# Nanobody mutations against a kinase inhibitor

The target is a kinase inhibitor protein, possibly just one domain of it: MKKVIVLAAVIFVAANYISAKETGGGDMEITSPTFKHNEYIPAKYTCEGQDINPELVITGVPEGSKSLALIMDDPDAPIGVWVHWVVFDIPIVSRIAENSVPGKLGITNSGKKDYHGPCPPSGVHHYFFKIYALDAQLNLKEGITKGQLEKAMQGHIVAQAELLGLYKRK

The starting nanobody, numbered sequentially along the chain, is: QVQLVESGGGLVQPRGSLRLSCAASGFTDSILFVSWYRQAPGKEREMVSTILFANDRTNYSDSVKGRFTISRDNAKNTVYLHMNSLKPEDTAVYYCNAHTGKRFPWGQGTQVTVSS

Folding the sequences together gives this model.
């Protein structure tokens, strides 16, 4: 009998979520070898460095998953939520390499299909790397927004997890 | 050389109005958004209003909602802060800040004083 631990992160922004209890979704985890959860993101991955995505490690993806999706965003930006990275139709992998394009790209708030690294105008900002395991490939065209991706994922999410990084410019 | 130059500050009576301007020049990268901040004596600098250049979406702090309006004139490369119903509590140095994704220059500020 598998032990399934479902962790539902409660975020101030009204996240509509349903606890996934039966499929091993609570075991899914996203980490990075370059910073720990709730620690500072190295400058290499920010506007003060090379502005490339960090390596990410994904474990506990439920059997039967067909694709992964990733949204990185910052809820502390002056405009509200700033979307830094949108990726979908990622193959089931345990690792996303540094400086890579792991799937199809959506548009960020920079107006480009890219990883736009942390660049807070002031103070310490919270950067959430949100990973979703889906029971389907979405097969959407590149250039979709975070909102369009979230709408397309409705009903398809079998697990999710997040990694929190911090950044403050010097 | 990138520059942001604020203007339009001054002394005003309570319930009066002012329009601040933030003129941008020398940018080689596209501006993503511009924010107005203010700093009153003895207080930390605080965000007042922001405008996103892609679609003109705006955000306001609770203290100024309904009284202040941010706008821009792309032809003049200028962002405005229209301040109405001014209160003594609005007295501060007002700064504009532009964010290009890689650069985040600040202006030198313009003083707004609302008489008590």
């Amino acid at each position: 009998m598998k032990k399934v631990i479902v962790l539902a992160a409660v975020i101030f922004v009204a996240a509509n979520y349903i606890s996934a209890k039966e499929t091993g979704g609570g075991d899914m985890e996203i980490t990075s070898p370059t910073f720990k959860h709730n620690e500072y993101i190295p400058a290499k991955y920010t506007c003060e460095g090379q502005d490339i995505n960090p390596e990410l490690v994904i474990t506990g993806v439920p059997e039967g998953s067909k694709s992964l999706a990733l949204i990185m965003d910052d809820p502390d930006a002056p405009i509200g939520v700033w979307v830094h990275w949108v990726v979908f139709d990622i193959p089931i992998v345990s690792r996303i390499a540094e400086n890579s394009v792991p799937g199809k790209l959506g548009i960020t708030n920079s107006g480009k299909k890219d990883y736009h690294g942390p660049c807070p105008p002031s103070g310490v900002h919270h950067y959430f790397f949100k990973i979703y395991a889906l029971d389907a490939q979405l097969n959407l065209k590149e250039g979709i927004t975070k909102g369009q991706l979230e709408k397309a994922m409705q009903g398809h999410i079998v697990a999710q997890a997040e990694l929190l990084g911090l950044y403050k410019r010097k | 050389q990138v520059q942001l130059v604020e203007s339009g500050g001054g002394l005003v009576q309570p319930r009066g109005s002012l329009r601040l301007s933030c003129a941008a020049s020398g940018f080689t990268d596209s501006i993503l958004f511009v924010s107005w901040y203010r700093q009153a004596p003895g207080k930390e600098r605080e965000m007042v209003s922001t405008i996103l250049f892609a679609n003109d979406r705006t955000n306001y702090s609770d203290s100024v909602k309904g009284r202040f309006t941010i706008s821009r004139d792309n032809a003049k490369n200028t962002v405005y802060l229209h301040m109405n119903s001014l209160k003594p509590e609005d007295t501060a140095v007002y700064y504009c800040n532009a964010h290009t994704g890689k650069r985040f220059p600040w202006g030198q500020g313009t003083q707004v004083t609302v008489s008590s």

All structures and binding effects here are computed rather than measured, and they may be mistaken.

## The CDR loops around target P78, W82 and C119

Round 1 makes the nanobody mutations F33G, T50N and T58G. In the starting design, the current parent, F33 in CDR1 lies against target P78 and W82. In CDR2, T50 meets target P78 and I79, while T58 only grazes I79. Predicted binding is reduced, and the variant has no reliable pose. Stripping away the ring at 33 probably costs nonpolar contact, although any of the mutations could be responsible.

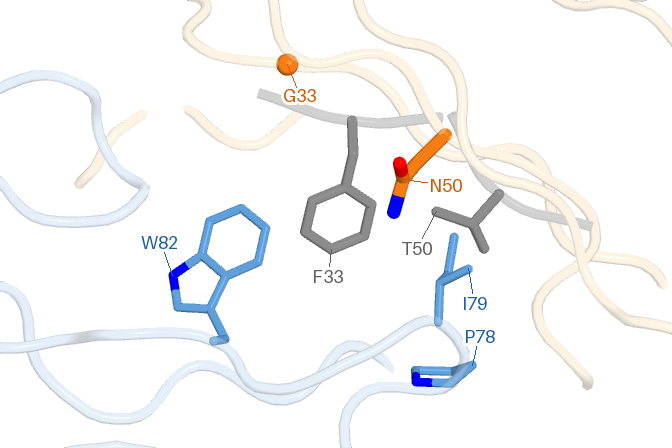
T50N and F33G near target P78, I79 and W82, with old side chains gray, new ones orange and target residues blue. The close-ups each come from a single predicted structure, whose polar contacts are dashed; the discussion ignores those that don't recur across predictions.

Round 2 combines F33E with G101F and F104R in CDR3. Besides the F33 contacts, this involves G101, which brushes target C47, H116 and C119, and F104, which rests on target C119 and R169. The variant is predicted to bind more weakly, and its position is uncertain. Charges replace aromatic rings, and the new arginine might be repelled by target R169.

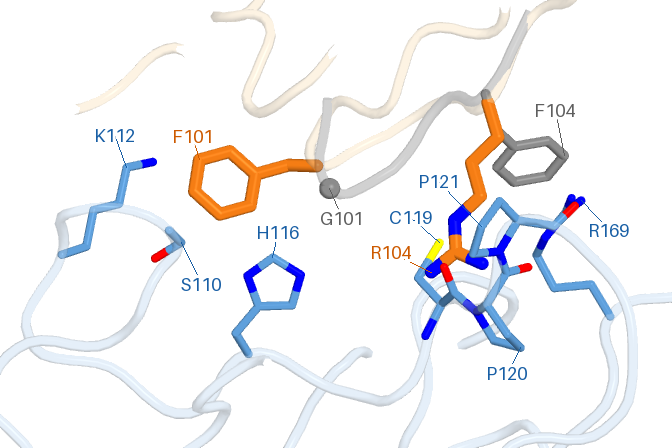
F104R and G101F, overlaid on the parent's pose, near target H116, C119, P121 and R169.

Round 3 tries L52F and H99Y. Nanobody L52 sits against target I79 and W82, while H99 hydrogen-bonds to the target's C119 backbone and touches P121. The pair is inferior by the score. Both side chains grow, so crowding is possible, but without a dependable pose neither can be singled out.

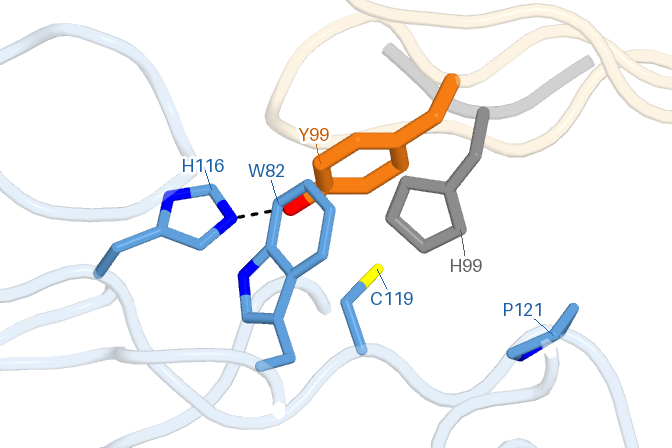
H99Y beside target W82, H116, C119 and P121.

In round 4, F33Y adds a hydroxyl to the ring touching target P78 and W82, and T50D replaces the threonine against target P78 and I79. Together they are predicted to impair binding, and no convincing complex emerges. A carboxylate is costly to bury beside proline and isoleucine, which makes the aspartate a suspect.

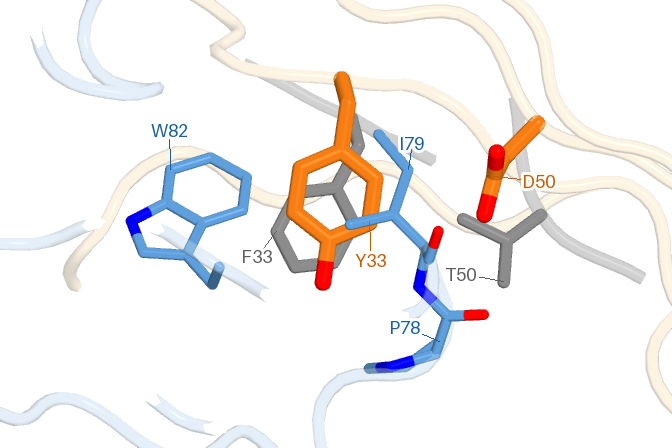
F33Y and T50D with target P78, I79 and W82.

Round 5 pairs S35Y with T50V. Nanobody S35 hardly reaches target P78, whereas T50 contacts both P78 and I79. This design is predicted to bind worse, with no trustworthy placement. Valine is about the size of threonine but lacks its hydroxyl, and tyrosine may need more room than position 35 offers.

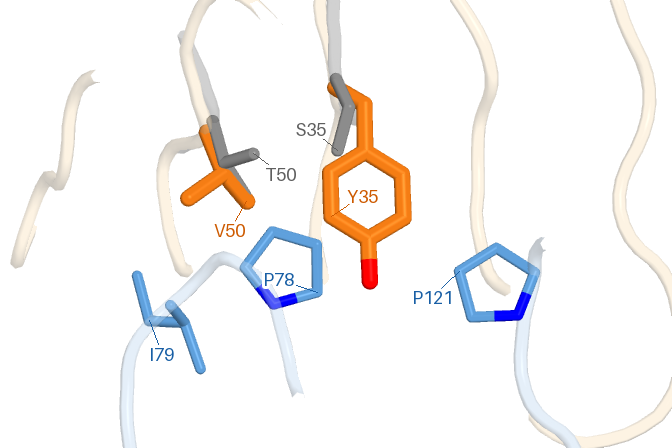
T50V and S35Y near target P78, I79 and P121.

Round 6 introduces L32M, T50R and N59K. Nanobody L32 leans on target W82, T50 on P78 and I79, and N59 touches I79 while hydrogen-bonding to the P78 backbone. Predicted binding is reduced, and the pose is unresolved. Long, positively charged side chains plausibly suit this nonpolar loop poorly, and lysine may not reproduce the asparagine's bond.

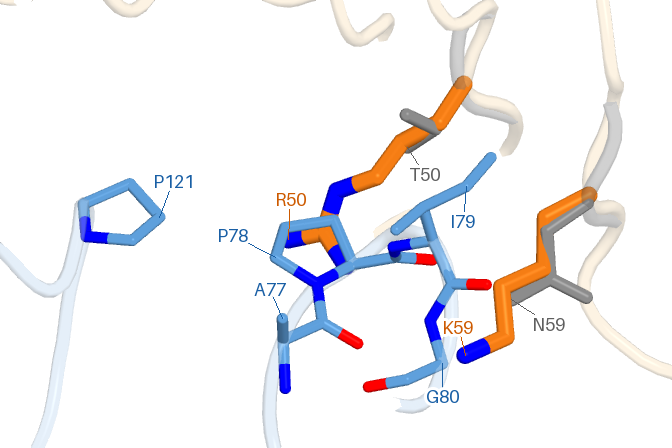
T50R and N59K, overlaid on the parent's pose, around target P78, I79 and G80.

Round 7 puts S35W at the serine that skims target P78, together with L52F at the leucine against target I79 and W82. The result is inferior by the score and cannot be placed with confidence. Excess bulk is a reasonable guess, but each mutation has only been seen alongside another. The starting design remains the parent.

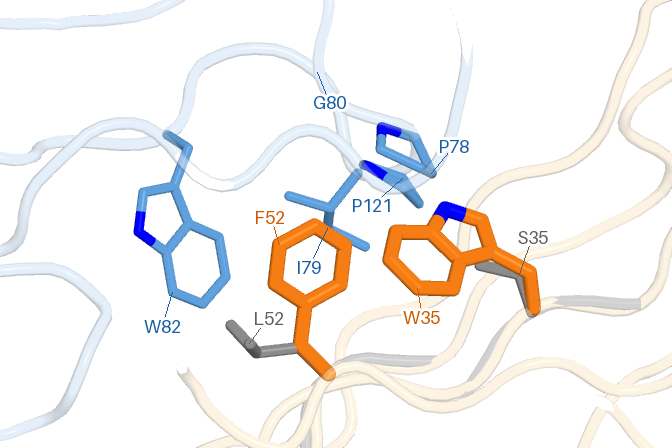
L52F and S35W, overlaid on the parent's pose, near target P78, I79, W82 and P121.

Round 8 combines F33Y and T50I, replacing the phenylalanine on target P78 and W82 and the threonine on target P78 and I79. The variant is predicted to bind better and becomes the parent. Y33 keeps the W82 contact but not P78, and I50 covers P78 and I79. This design differs from round 4 only at position 50, so isoleucine is favored over aspartate there, probably because it suits the nonpolar neighbors. Whether I50 beats threonine is not established, since Y33 arrives with it.

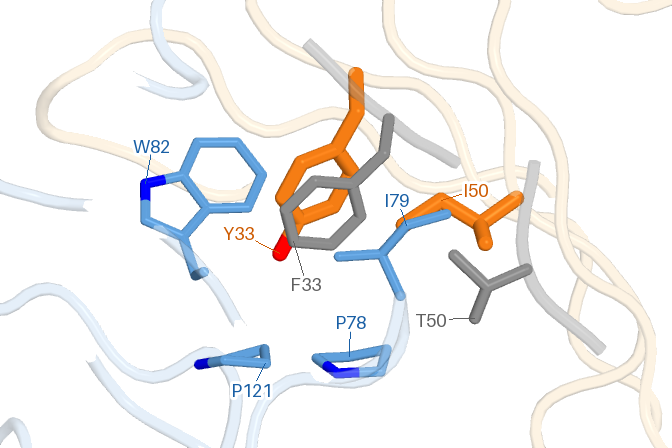
T50I and F33Y among target P78, I79, W82 and P121.

## CDR1 and CDR3 along target H116 to P121

Round 9 makes L32F, H99Y and F104Y. In the current parent, L32 touches target W82 and S110, H99 touches target C119, and F104 lies across target C119, P121 and R169. Predicted binding is greatly improved, and all three mutations carry forward.

F32 now reaches target S110, K112 and H116. Y99 contacts target W82, H116 and C119 and hydrogen-bonds to H116. Y104 keeps the old ring's contacts, adds target P120 and hydrogen-bonds to the C119 backbone. Elsewhere, nanobody K102 gains a bond to the target's C47 backbone, while L52 leaves I79. Tyrosine likely suits this surface because it offers both a broad ring and a polar tip, though the credit is shared. H99Y also appears in round 3, a reminder that a losing combination does not rule out each member.

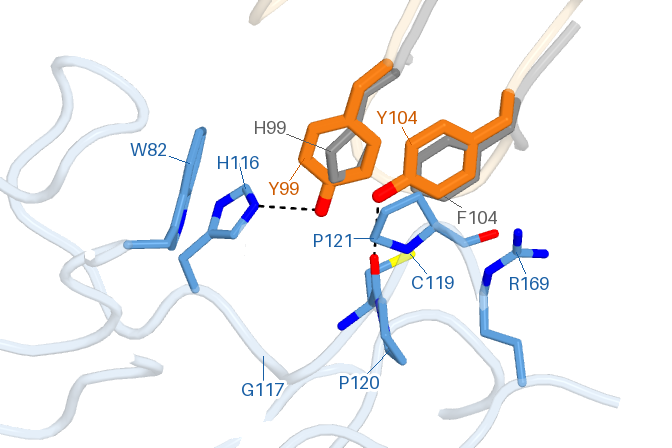
F104Y and H99Y against target W82, H116, C119, P120, P121 and R169.

Round 10 tests F32Y and K102P. Nanobody F32 contacts target S110, K112 and H116, and K102 bonds to the target's C47 backbone. The variant is predicted to bind far more weakly, and no reliable pose is found. Proline could distort CDR3, or the added hydroxyl at 32 may not fit. The parent is kept.

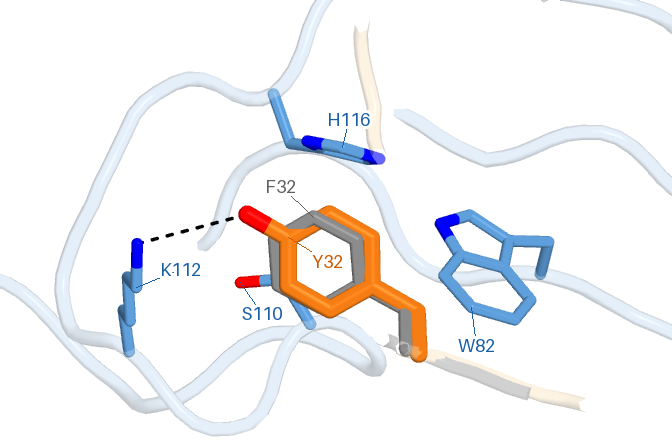
F32Y near target W82, S110, K112 and H116.

Round 11 brings T58Y and K102N, changing the threonine that grazes target I79 and the lysine bonded to target C47. This pair is much inferior by the score. Y58 still only skims I79, and N102 loses the bond, barely reaching C47 and C119. Nanobody N59 also loses its bond to the target's P78 backbone. The larger ring seems to add nothing useful and may disturb its neighbor.

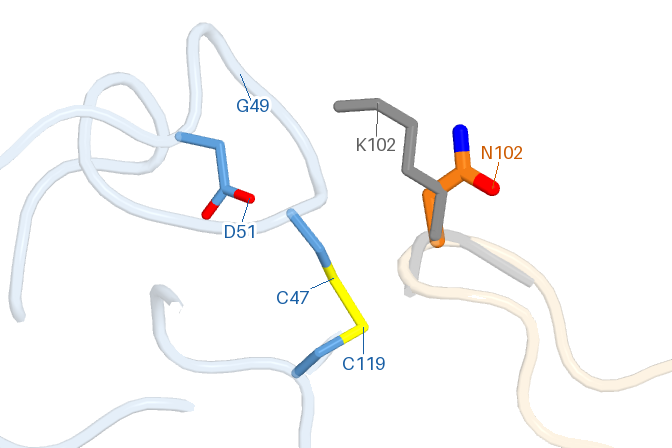
K102N near target C47, G49, D51 and C119.

## CDR2 and CDR1 between target P78 and H116

Round 12 applies I50T and A54L. Nanobody I50 rests on target P78 and I79, while A54 is only in glancing contact with target N109, S110 and G111. The pair is predicted to improve binding greatly, and this design becomes the parent.

The restored T50 keeps both contacts and hydrogen-bonds to the P78 backbone, which isoleucine's side chain cannot do. L54 settles against N109 and G111, apparently filling space that alanine leaves open. Nanobody F32, Y33 and L52 regain target W82, P78 and I79, respectively. Either mutation, or both, could drive the gain. The bond from nanobody K102 to target C47 disappears, so it seems dispensable here.

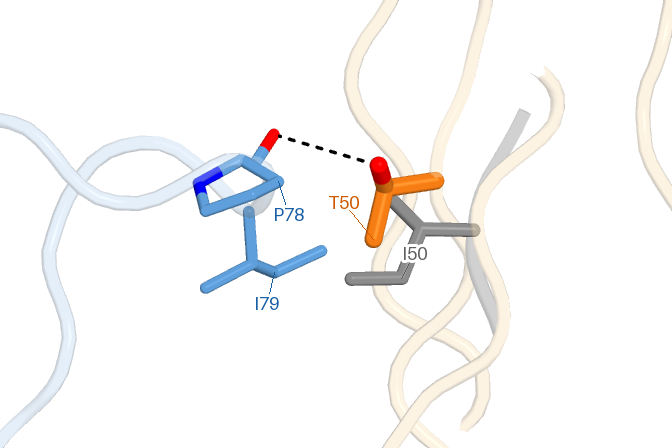
I50T beside target P78 and I79.

Round 13 tries F32I and Y99F. Nanobody F32 spans target W82, S110 and H116, and Y99 contacts target W82, H116 and C119, with a hydrogen bond to H116. Predicted binding is reduced. I32 keeps only W82, while F99 loses both W82 and the bond. Nanobody L52 and L54 also slip off target N109. The reach of the ring at 32 and the hydroxyl at 99 may each matter, but this round cannot separate them.

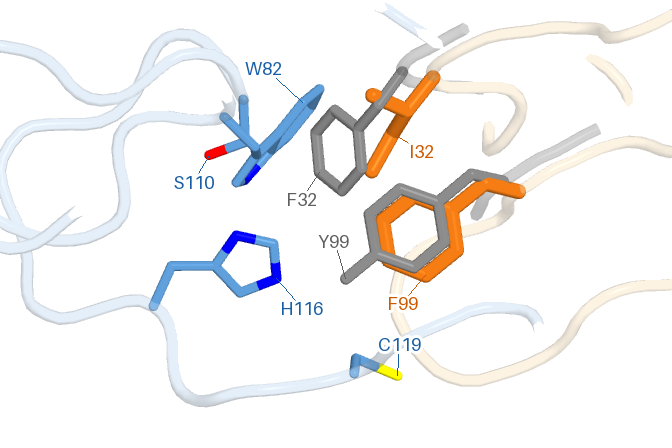
Y99F and F32I with target W82, S110, H116 and C119.

Round 14 combines S35D and N59G. Nanobody S35 is at the fringe of target P78, while N59 bonds to the P78 backbone and lies against I79. The design is predicted to bind much worse, and its pose is uncertain. Glycine removes the amide available for that bond, and aspartate may bury a charge near the proline.

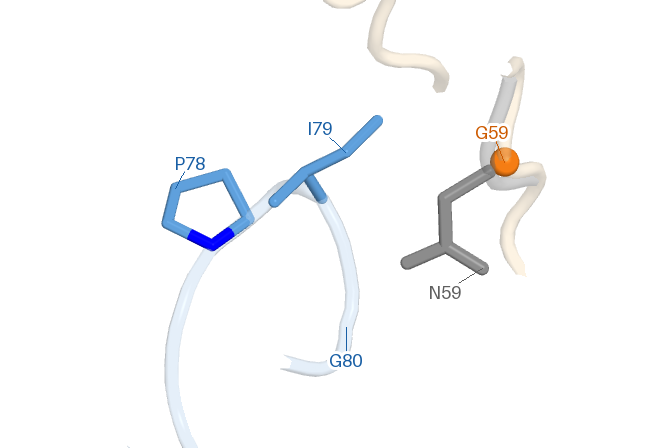
N59G, overlaid on the parent's pose, near target P78, I79 and G80.

## CDR3 beside target P120, P121 and R169

Round 15 makes L54R and Y104N. Nanobody L54 contacts target N109 and G111, while Y104 covers target C119, P120, P121 and R169 and bonds to the C119 backbone. The variant is predicted to bind far more weakly.

R54 finds no stable partner, and N104 keeps the backbone bond but none of the ring's packing. Nanobody Y37 and W106 pick up target S122, and Y33 picks up I79. However, F32 leaves target H116, L52 leaves N109, and T50 loses its bond to P78. The binder appears to shift, and keeping the hydrogen bond at 104 is not enough to offset the losses.

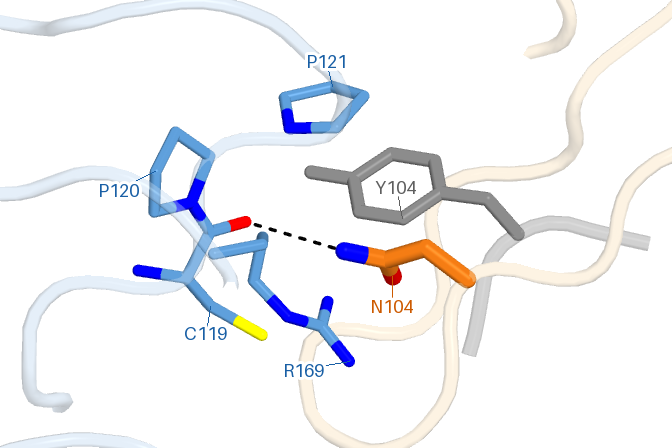
Y104N near target C119, P120, P121 and R169.

Round 16 pairs Y33L with Y104H. Nanobody Y33 lies on target P78 and W82, and Y104 spans target C119 to P121 and R169, bonding to the C119 backbone. Predicted binding is reduced. L33 retains only W82. H104 keeps the bond and the contacts with P120, P121 and R169, but no longer packs against C119. Nanobody T50 loses its bond to target P78, and R57 its packing against target I79. The smaller side chains probably fill these sites less completely.

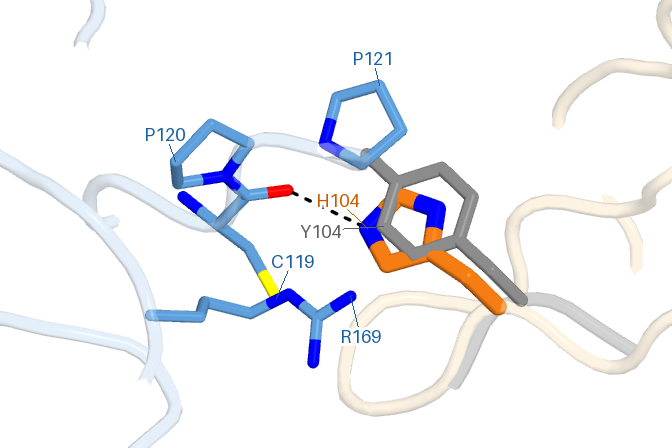
Y104H near target C119, P120, P121 and R169.

## What this target wants from a binder

The best design comes from round 12 and is predicted to bind far better than the start, with a confidently modelled interface. It carries L32F, F33Y, A54L, H99Y and F104Y, with threonine back at 50.

Its sequence is: QVQLVESGGGLVQPRGSLRLSCAASGFTDSIFYVSWYRQAPGKEREMVSTILFLNDRTNYSDSVKGRFTISRDNAKNTVYLHMNSLKPEDTAVYYCNAYTGKRYPWGQGTQVTVSS

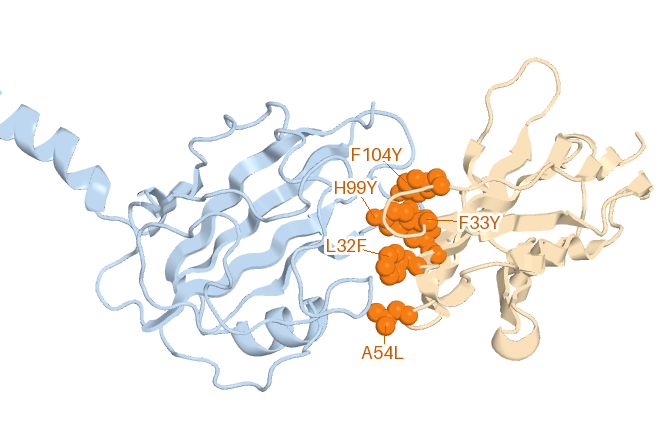
The whole final complex, with the target pale blue, the nanobody pale orange and side chains that differ from the start as orange spheres.

The predictions favor aromatic rings across the target surface running from W82 to P121. Nanobody F32 reaches target W82, S110 and H116, and Y33 bridges P78 and W82. Tyrosines at 99 and 104 combine packing with hydrogen bonds to target H116 and the C119 backbone, respectively.

Around target P78 and I79, the predictions favor nonpolar contact combined with neutral hydrogen-bond donors. Nanobody T50 and N59 both bond to the P78 backbone, while framework M47 rests against that proline. Leucines at 52 and 54 extend the contact from target I79 to N109 and G111. Nanobody R57, which is never mutated, bonds to target N109 and the backbones of I79 and V81.

The predictions disfavor designs with a charge at 33, 35 or 50, a bulky ring at 35 or 52, a replacement for N59, or a smaller side chain at the aromatic positions. Because the mutations come in groups, these cautions are inferences, and the most direct evidence is against aspartate at 50.